Editing a minibinder against a DUF86 protein from Dyadobacter

The surface that the binder covers on its target, a DUF86 domain-containing protein from Dyadobacter, is built mostly from helices, with some loop residues alongside. It mixes aromatic and aliphatic side chains with polar, acidic and basic ones.

Target sequence: MKNNLGDPERLAHILEAIENIEMFLQNMDFAEFEISKLHLSATERQLEIIGEATASISSDTKLKFPEIEWQPIKRFRNIIAHEYFGVSTQILWGVVRKELPTLKLQIQNAIDHLNR

The starting design is a helical minibinder of 94 residues: HEEEEERRERLEELREELKKLFKRIVEVSKRRDMDEEIRDEITDIFLKLLFFKDEVDEDDEDEEEIEELEEKIAKLRELMEEFLEKLREKKAAQ

Computed backbone of the complex, before any changes:
């Protein structure tokens, strides 16, 4: 997955994963999120998808959109993985609240640019 | 040859420092009954650590880049200590 011909699909996967997280957490506060294994697992899976798709995006595309911080996004998959064993529901909630809204807009702009 | 090995050793020391900071903030994040302001600050510190991990994991950093990383990590350590002191003050008020 190193050529840039698949990058529009990779960006679409990132956007879909962000939108799924938004749907899962709609009208939810932290207290509800903290005790819901369903929402925790679903959110964790979508962050893994975002990280995996980001890692597969070509250098050419990453250079076109320097406003996106590609390397930290790639590490979203590691938030859940063994390197960060014990990541709390509080950090997971905070990450999705603070990072995804900006990332979503940036990914949408990139998709729109590539579709012009 | 010895300058390159010294730089690699410094980079490994930064990696170990980051691991310690990650473990510390994750441990703090597991405490119960924190208000939203404290939870937001925990998240901010965690995200800063995550961004710096990418820079420190690169093996080909030159002297200037390593000096910048050392300064950034020192500032993060200070931020962490200030945050932890804030938490101790809130516990003492209970």
């Amino acid at each position: 997955m190193k050529n840039n011909l698949g990058d529009p699909e990779r960006l679409a996967h990132i956007l879909e994963a962000i939108e799924n997280i938004e749907m899962f957490l709609q009208n939810m506060d932290f207290a509800e999120f903290e005790i819901s294994k369903l929402h925790l697992s679903a959110t964790e899976r979508q962050l893994e998808i975002i990280g995996e798709a980001t890692a597969s995006i070509s250098s050419d595309t990453k250079l076109k959109f320097p406003e996106i911080e590609w390397q930290p996004i790639k590490r979203f998959r590691n938030i859940i993985a063994h390197e960060y064993f014990g990541v709390s529901t509080q950090i997971l909630w905070g990450v999705v609240r603070k990072e995804l809204p900006t990332l979503k807009l940036q990914i949408q702009n990139a998709i729109d640019h590539l579709n012009r | 040859h010895e300058e390159e090995e010294e730089r690699r050793e410094r980079l490994e020391e930064l990696r170990e420092e980051l691991k310690k900071l990650f473990k510390r903030i994750v441990e703090v994040s597991k405490r119960r009954d924190m208000d939203e302001e404290i939870r937001d600050e925990i998240t901010d510190i965690f995200l800063k650590l995550l961004f710096f991990k990418d820079e420190v994991d690169e093996d080909d950093e030159d002297e200037e880049e390593i000096e910048e990383l050392e300064e950034k990590i020192a500032k993060l350590r200070e931020l962490m200590e200030e945050f932890l002191e804030k938490l101790r003050e809130k516990k003492a008020a209970q």

All structures and binding outcomes here are computational estimates, and none has been measured. Each candidate is made from, and compared with, the parent sequence, meaning the best design up to that point. Edits always refer to binder residues.

1. Problem: Leu50 and Phe51 lie in the binder's second helix, with no assignable contacts because the starting design cannot be placed reliably on the target. What does L50V/F51R do? Solution: Predicted binding is improved, and this candidate becomes the parent sequence. Val50 rests against target Ile79, while Arg51 forms salt bridges with target Glu69 and Glu99. Charge pairing plausibly helps position the helix, although the effects of the two edits cannot be separated here.

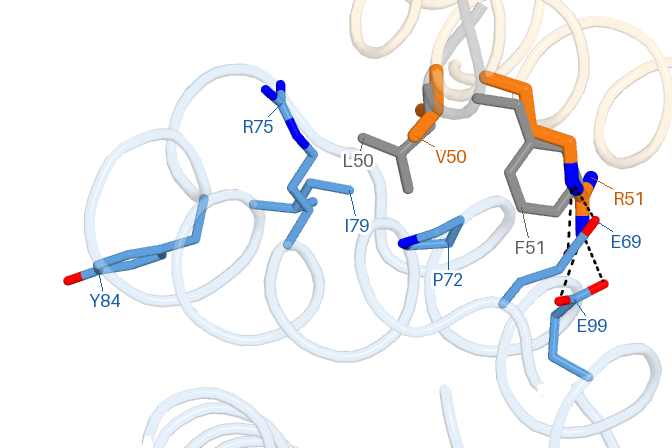
L50V/F51R near target Glu69, Ile79 and Glu99, with old side chains in gray, new ones in orange and target residues in blue. These views use one predicted model apiece and draw its polar contacts as dashes; some don't hold up in repeat predictions, and the text doesn't count them.

2. Problem: Binder Asp44, in the second helix, forms a salt bridge with target Lys98. How does D44L fare? Solution: The candidate is a poorer predicted binder and is dropped. It has no dependable position on the target, perhaps because leucine offers the lysine no complementary charge.

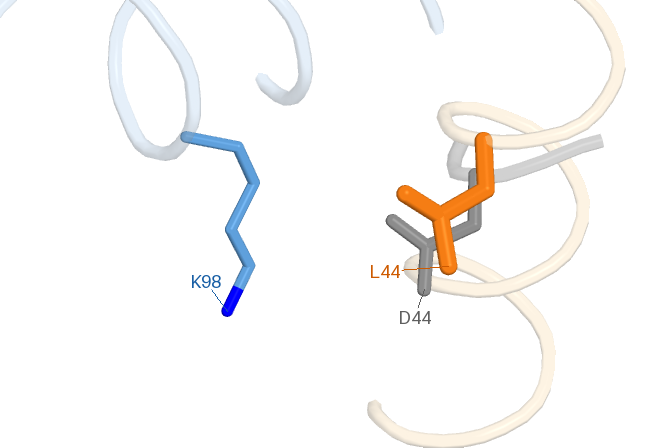
D44L beside target Lys98.

3. Problem: Binder Arg51 pairs with target Glu69 and Glu99. What follows from R51K? Solution: The predicted effect is negative, so arginine stays. Lys51 makes no lasting contact, binder Val50 leaves target Ile79, and binder Asp57 loses its salt bridge to target Arg75. Positive charge alone seems insufficient: arginine's longer reach and broad guanidinium group probably span the glutamates better.

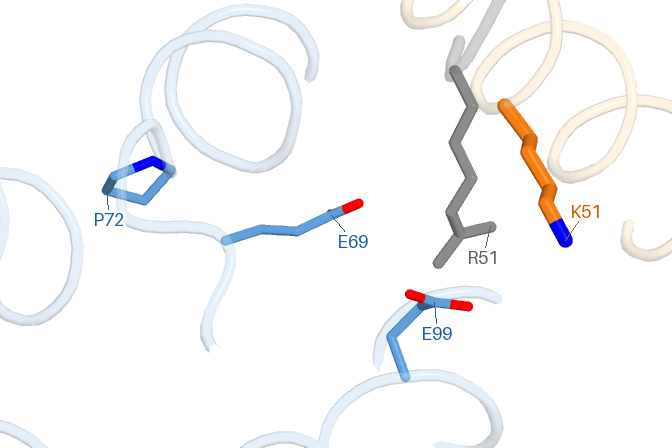
R51K with target Glu69, Pro72 and Glu99.

4. Problem: Binder Lys53, in the second helix, sits near the like charge of target Arg75. What is the effect of K53R? Solution: Predicted binding is reduced, and the edit is set aside. Arg53 lies against target Phe85, but it keeps a positive charge in this region, where repulsion from target Arg75 may persist.

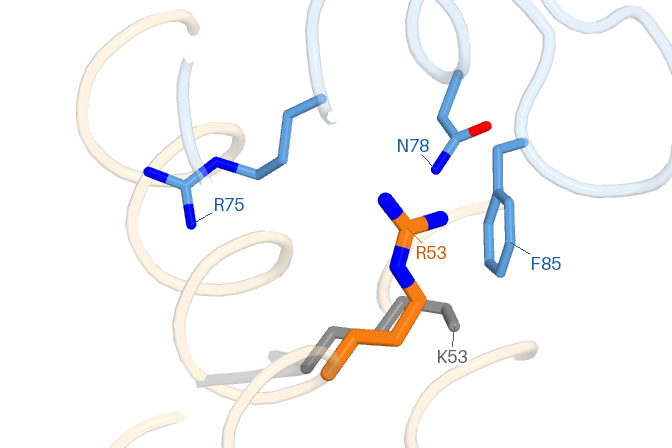
K53R among target Arg75, Asn78 and Phe85.

5. Problem: With binder Lys53 still close to target Arg75, what does K53G do? Solution: This candidate is a better predicted binder and takes over as the parent sequence. Gly53 only grazes that arginine, and binder Val50 now packs against it. Binder Phe22 also meets target Ile79, and binder Lys30 hydrogen-bonds to the backbone of target Phe85. Removing the positive charge probably lets the surfaces settle together, outweighing glycine's usual cost to a helix.

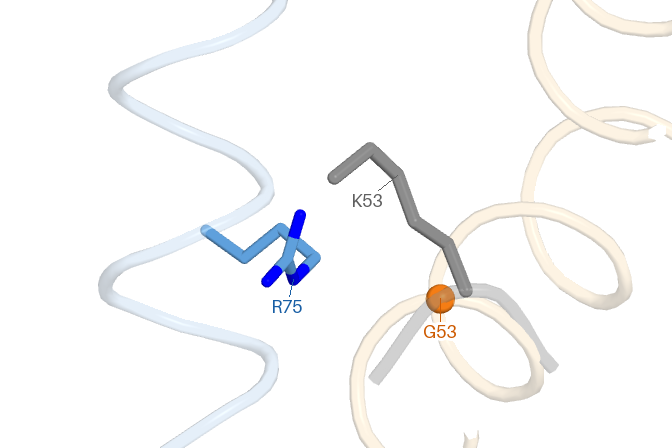
K53G next to target Arg75.

6. Problem: Val26, in the binder's first helix, rests on target Ile91. How does V26L compare? Solution: Predicted binding is essentially unchanged, and valine stays. Leu26 brushes target Gly86, Val87 and Ile91. Binder Phe46 replaces binder Val50 against target Phe76, while binder Lys30 stops packing against target Ser88. These gains and losses appear to balance.

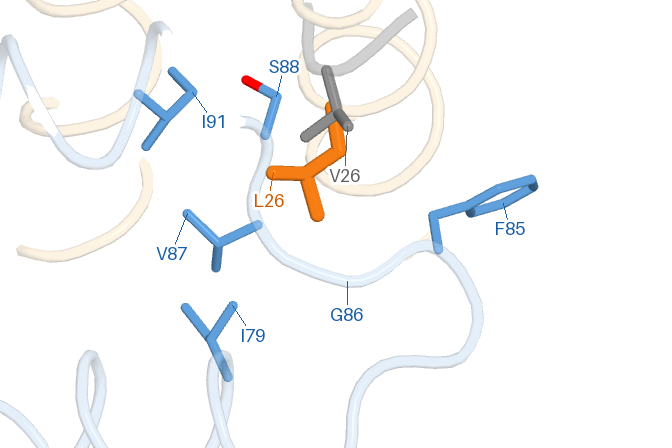
V26L near target Gly86, Val87, Ser88 and Ile91.

7. Problem: Binder Arg39, in the second helix, lies against target Phe30 and Gln90 and has a backbone hydrogen bond with the latter. What happens with R39A? Solution: The predicted effect is strongly negative, and the edit is discarded. The binder can no longer be placed with confidence. Alanine's methyl group presumably cannot cover the surface that the long arginine reaches.

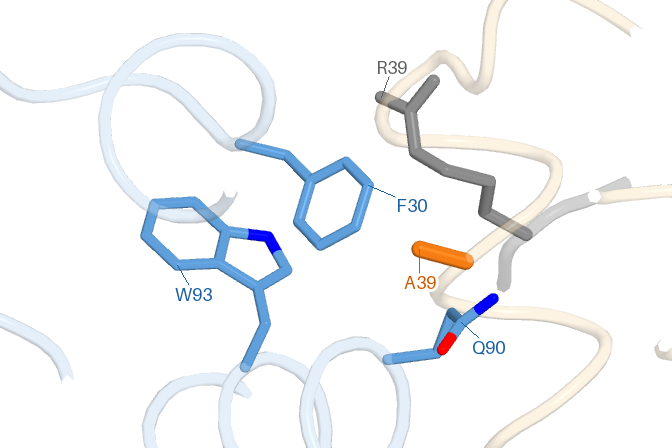
R39A facing target Phe30, Gln90 and Trp93.

8. Problem: Binder Ile42, in the second helix, packs against target Gln90. What comes of I42T? Solution: The predicted effect is roughly neutral, so the parent sequence stands. Thr42 makes only slight contact with the glutamine, and binder Phe22 loses its packing with target Ile79. A smaller, more polar branched residue seems tolerable beside this polar partner.

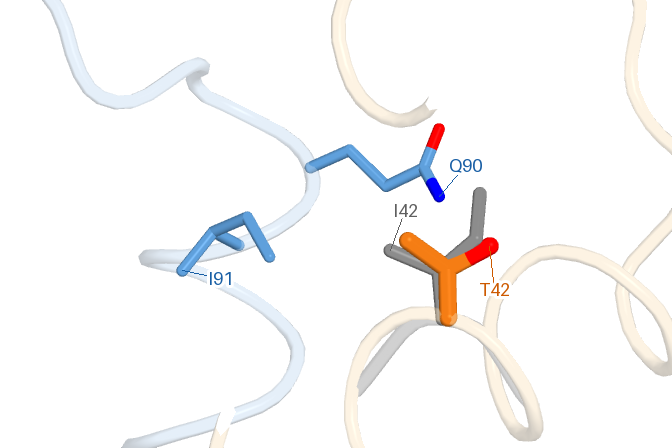
I42T alongside target Gln90 and Ile91.

9. Problem: Binder Val26 contacts target Ile91, and binder Asp44 pairs with target Lys98. How does V26N/D44S fare? Solution: It is a poorer predicted binder, and neither edit is kept. Asn26 hydrogen-bonds to the target backbone at Gly86 and Ser88, but Ser44 scarcely reaches the lysine. Among other shifts, binder Leu47 comes off that lysine and binder Asp54 loses its salt bridge to target Arg75. Losing the acid at position 44 is a possible cause, consistent with D44L, but Asn26 may contribute.

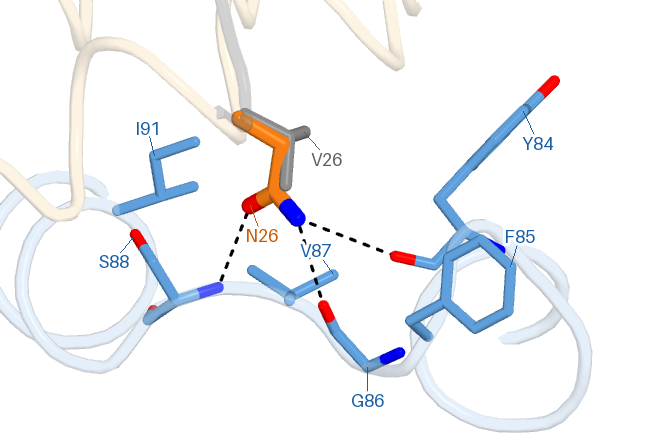
V26N with target Gly86, Ser88 and Ile91.

10. Problem: Binder Lys19, in the first helix, lightly touches target Tyr84 and Phe85. What does K19I do? Solution: Predicted binding is reduced, so lysine remains. Ile19 finds no consistent partner, binder Lys30 loses its hydrogen bond to target Phe85, and binder Val50 leaves target Phe76. A branched hydrophobic residue may be ill suited to this edge of the interface.

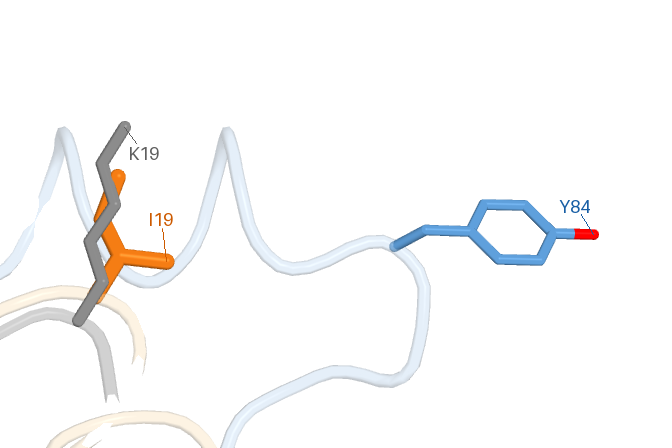
K19I near target Tyr84.

11. Problem: Binder Leu47, in the second helix, lies against target Lys98 and Glu99. What is the result of L47H? Solution: The candidate is a far poorer predicted binder and is dropped. No reliable binding arrangement emerges. Although those target residues have charged tips, their carbon stems offer a nonpolar surface, which probably fits leucine better than a polar ring.

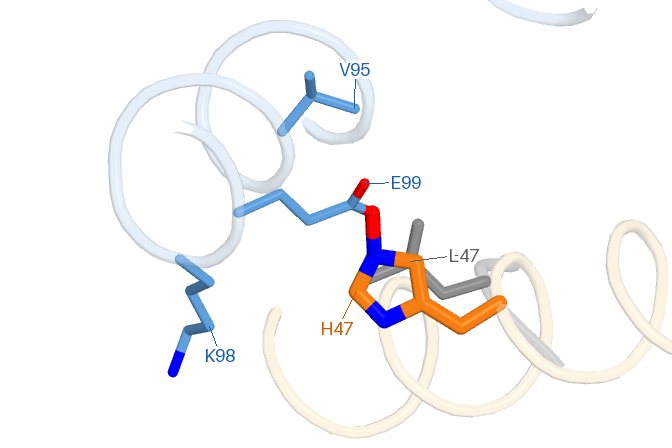
L47H beside target Val95, Lys98 and Glu99.

12. Problem: Binder Lys19 skims target Tyr84 and Phe85. How does K19R compare? Solution: Predicted binding stays about level, and the edit is not adopted. Arg19 just reaches the tyrosine, and binder Val50 loses its packing with target Phe76. One long, charged side chain apparently substitutes for another here.

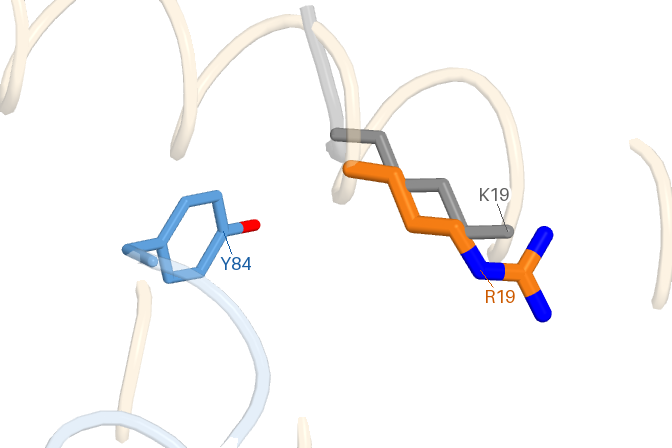
K19R near target Tyr84.

13. Problem: Binder Val26 rests on target Ile91, while binder Thr43, in the second helix, hydrogen-bonds to target Gln90 and packs against target Gly94 and Lys98. What follows from V26A/T43Y? Solution: Predicted binding is sharply reduced, and both edits are discarded. The binder's placement becomes uncertain. Tyrosine may be too bulky for the close approach that the target glycine allows, and alanine may give up useful packing, but neither edit is tested alone.

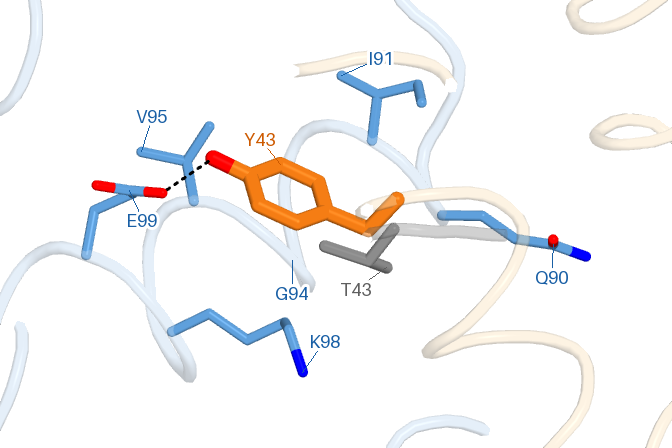
T43Y among target Gln90, Gly94, Val95 and Lys98.

14. Problem: Binder Asp54, in the second helix, contacts target Gln71 and Pro72 and forms a salt bridge with target Arg75. What does D54A do? Solution: The predicted effect is positive, making this the new parent sequence. Ala54 keeps the packing without the salt bridge. Binder Phe46 gains contact with target Phe76, and binder Glu58 with target Gln71. Packing is lost between binder Val50 and target Arg75 and Phe76, and between binder Asp40 and target Lys98. A small, helix-favoring residue may sit more comfortably against the proline, though the contacts alone do not explain the gain.

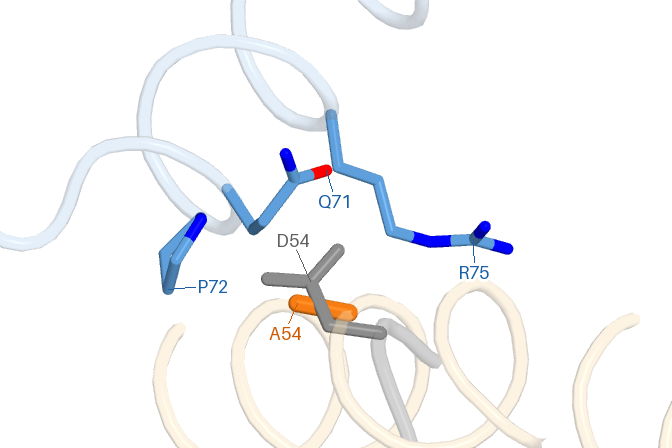
D54A with target Gln71, Pro72 and Arg75.

15. Problem: Neither Glu4, in the binder's first helix, nor Met34, in a binder loop, keeps in contact with the target. How does E4T/M34F fare? Solution: Predicted binding is about the same, and the parent sequence is retained. Thr4 has no regular partner and Phe34 merely brushes target Gln90, so both positions are probably too peripheral to matter much.

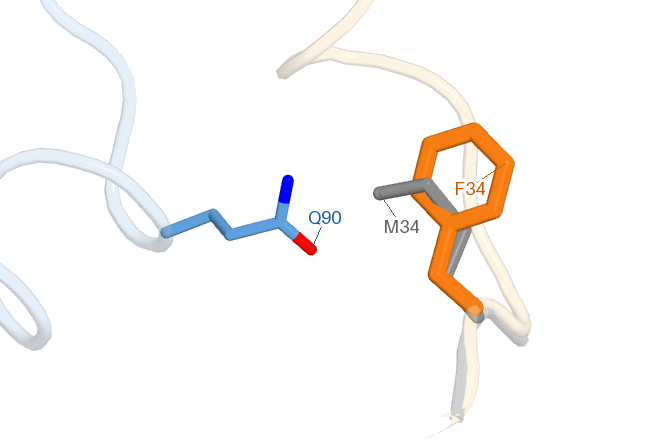
M34F near target Gln90.

16. Problem: Binder Phe22, in the first helix, sits against target Ile79. What is the effect of F22M? Solution: The candidate is a comparable predicted binder and is not carried forward. Met22 contacts target Ile79 and Tyr84. A flexible hydrophobic chain seems to serve about as well as the aromatic ring.

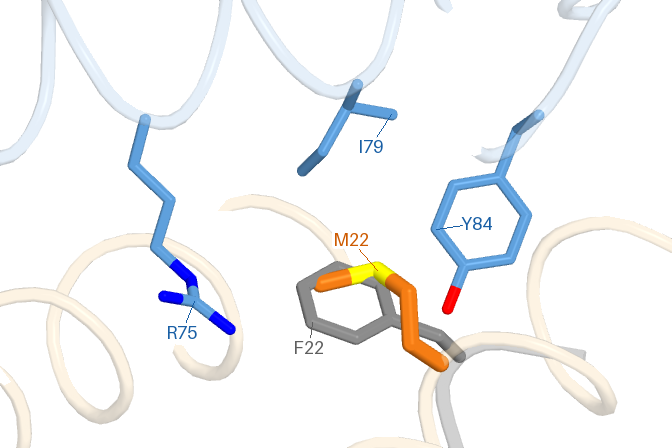
F22M with target Arg75, Ile79 and Tyr84.

17. Problem: Binder Arg39 packs against target Phe30 and Gln90, with a backbone hydrogen bond to the glutamine. What happens with R39I? Solution: Predicted binding is greatly reduced, so arginine stays. Ile39 still meets both residues, but backbone hydrogen bonding to the glutamine shifts to binder Ser29 and Arg31. Binder Ile42 loses its packing there, binder Thr43 loses its hydrogen bond, and binder Leu47 leaves target Lys98. Together with R39A, this suggests that arginine's length and polar tip help align the surrounding interface.

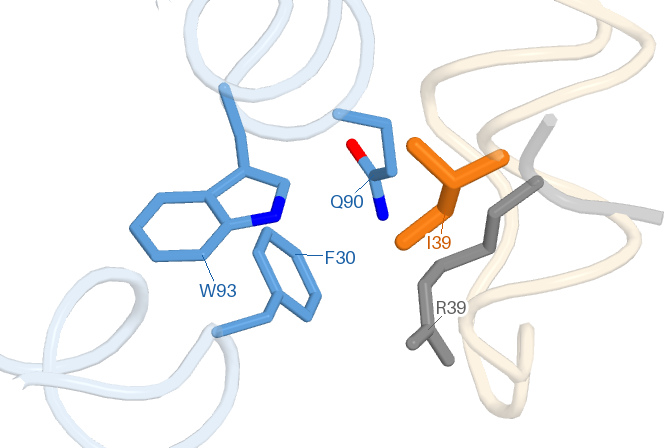
R39I facing target Phe30, Gln90 and Trp93.

18. Problem: In the current parent sequence, binder Lys19 has no persistent target contact. What comes of K19H? Solution: The predicted effect is negligible, and lysine is kept. His19 leans on target Phe85, while binder Thr43 loses its packing with target Val95. Given the arginine and isoleucine results, polarity may matter more here than any particular contact.

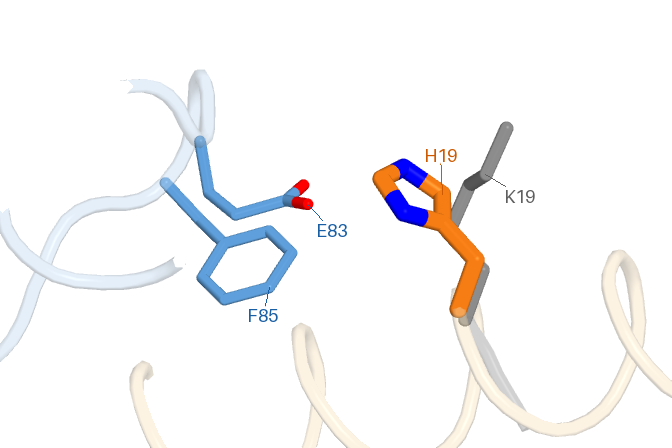
K19H beside target Glu83 and Phe85.

The best design overall is candidate 14, which carries L50V/F51R/K53G/D54A. It is a far better predicted binder than the starting design, and its interface is modelled with confidence.

Final sequence: HEEEEERRERLEELREELKKLFKRIVEVSKRRDMDEEIRDEITDIFLKLVRFGAEVDEDDEDEEEIEELEEKIAKLRELMEEFLEKLREKKAAQ

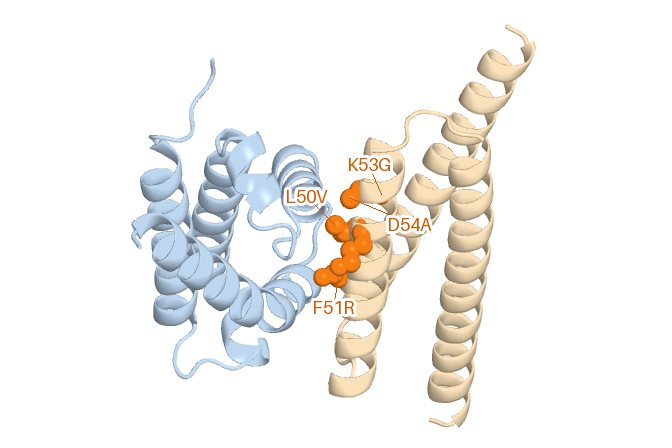
The whole final complex, with the target in pale blue, the binder in pale orange and side chains that differ from the start as orange spheres.

The predictions favor a binder whose second helix carries most of the interface, with a hydrophobic middle and matched charges around it. In the middle, binder Phe46 lies against target Phe76, Ile79, Ile91 and Val95, and binder Leu47 covers target Val95, Lys98 and Glu99. The compact binder Thr43 fits over target Gly94 and hydrogen-bonds to target Gln90. Arginine is preferred at binder position 39, against target Phe30 and Gln90, and at 51, between target Glu69 and Glu99. Binder Asp40 and Asp44 pair with target Lys98, and binder Asp57 with target Arg75.

Near target Pro72 and Arg75, the predictions favor small, uncharged residues, as in binder Val50, Gly53 and Ala54. The first helix adds support: hydrophobic residues at binder positions 22 and 26 meet target Ile79 and Ile91, while binder Ser29 and Lys30 hydrogen-bond to the target loop at Ser88 and Phe85.

For predicted binding, the things to avoid are replacing either of those arginines, removing the acid at binder position 44, and placing a positive charge at 53, histidine at 47 or isoleucine at 19. A bulky residue at 43 is also suspect, although that evidence comes from a paired edit.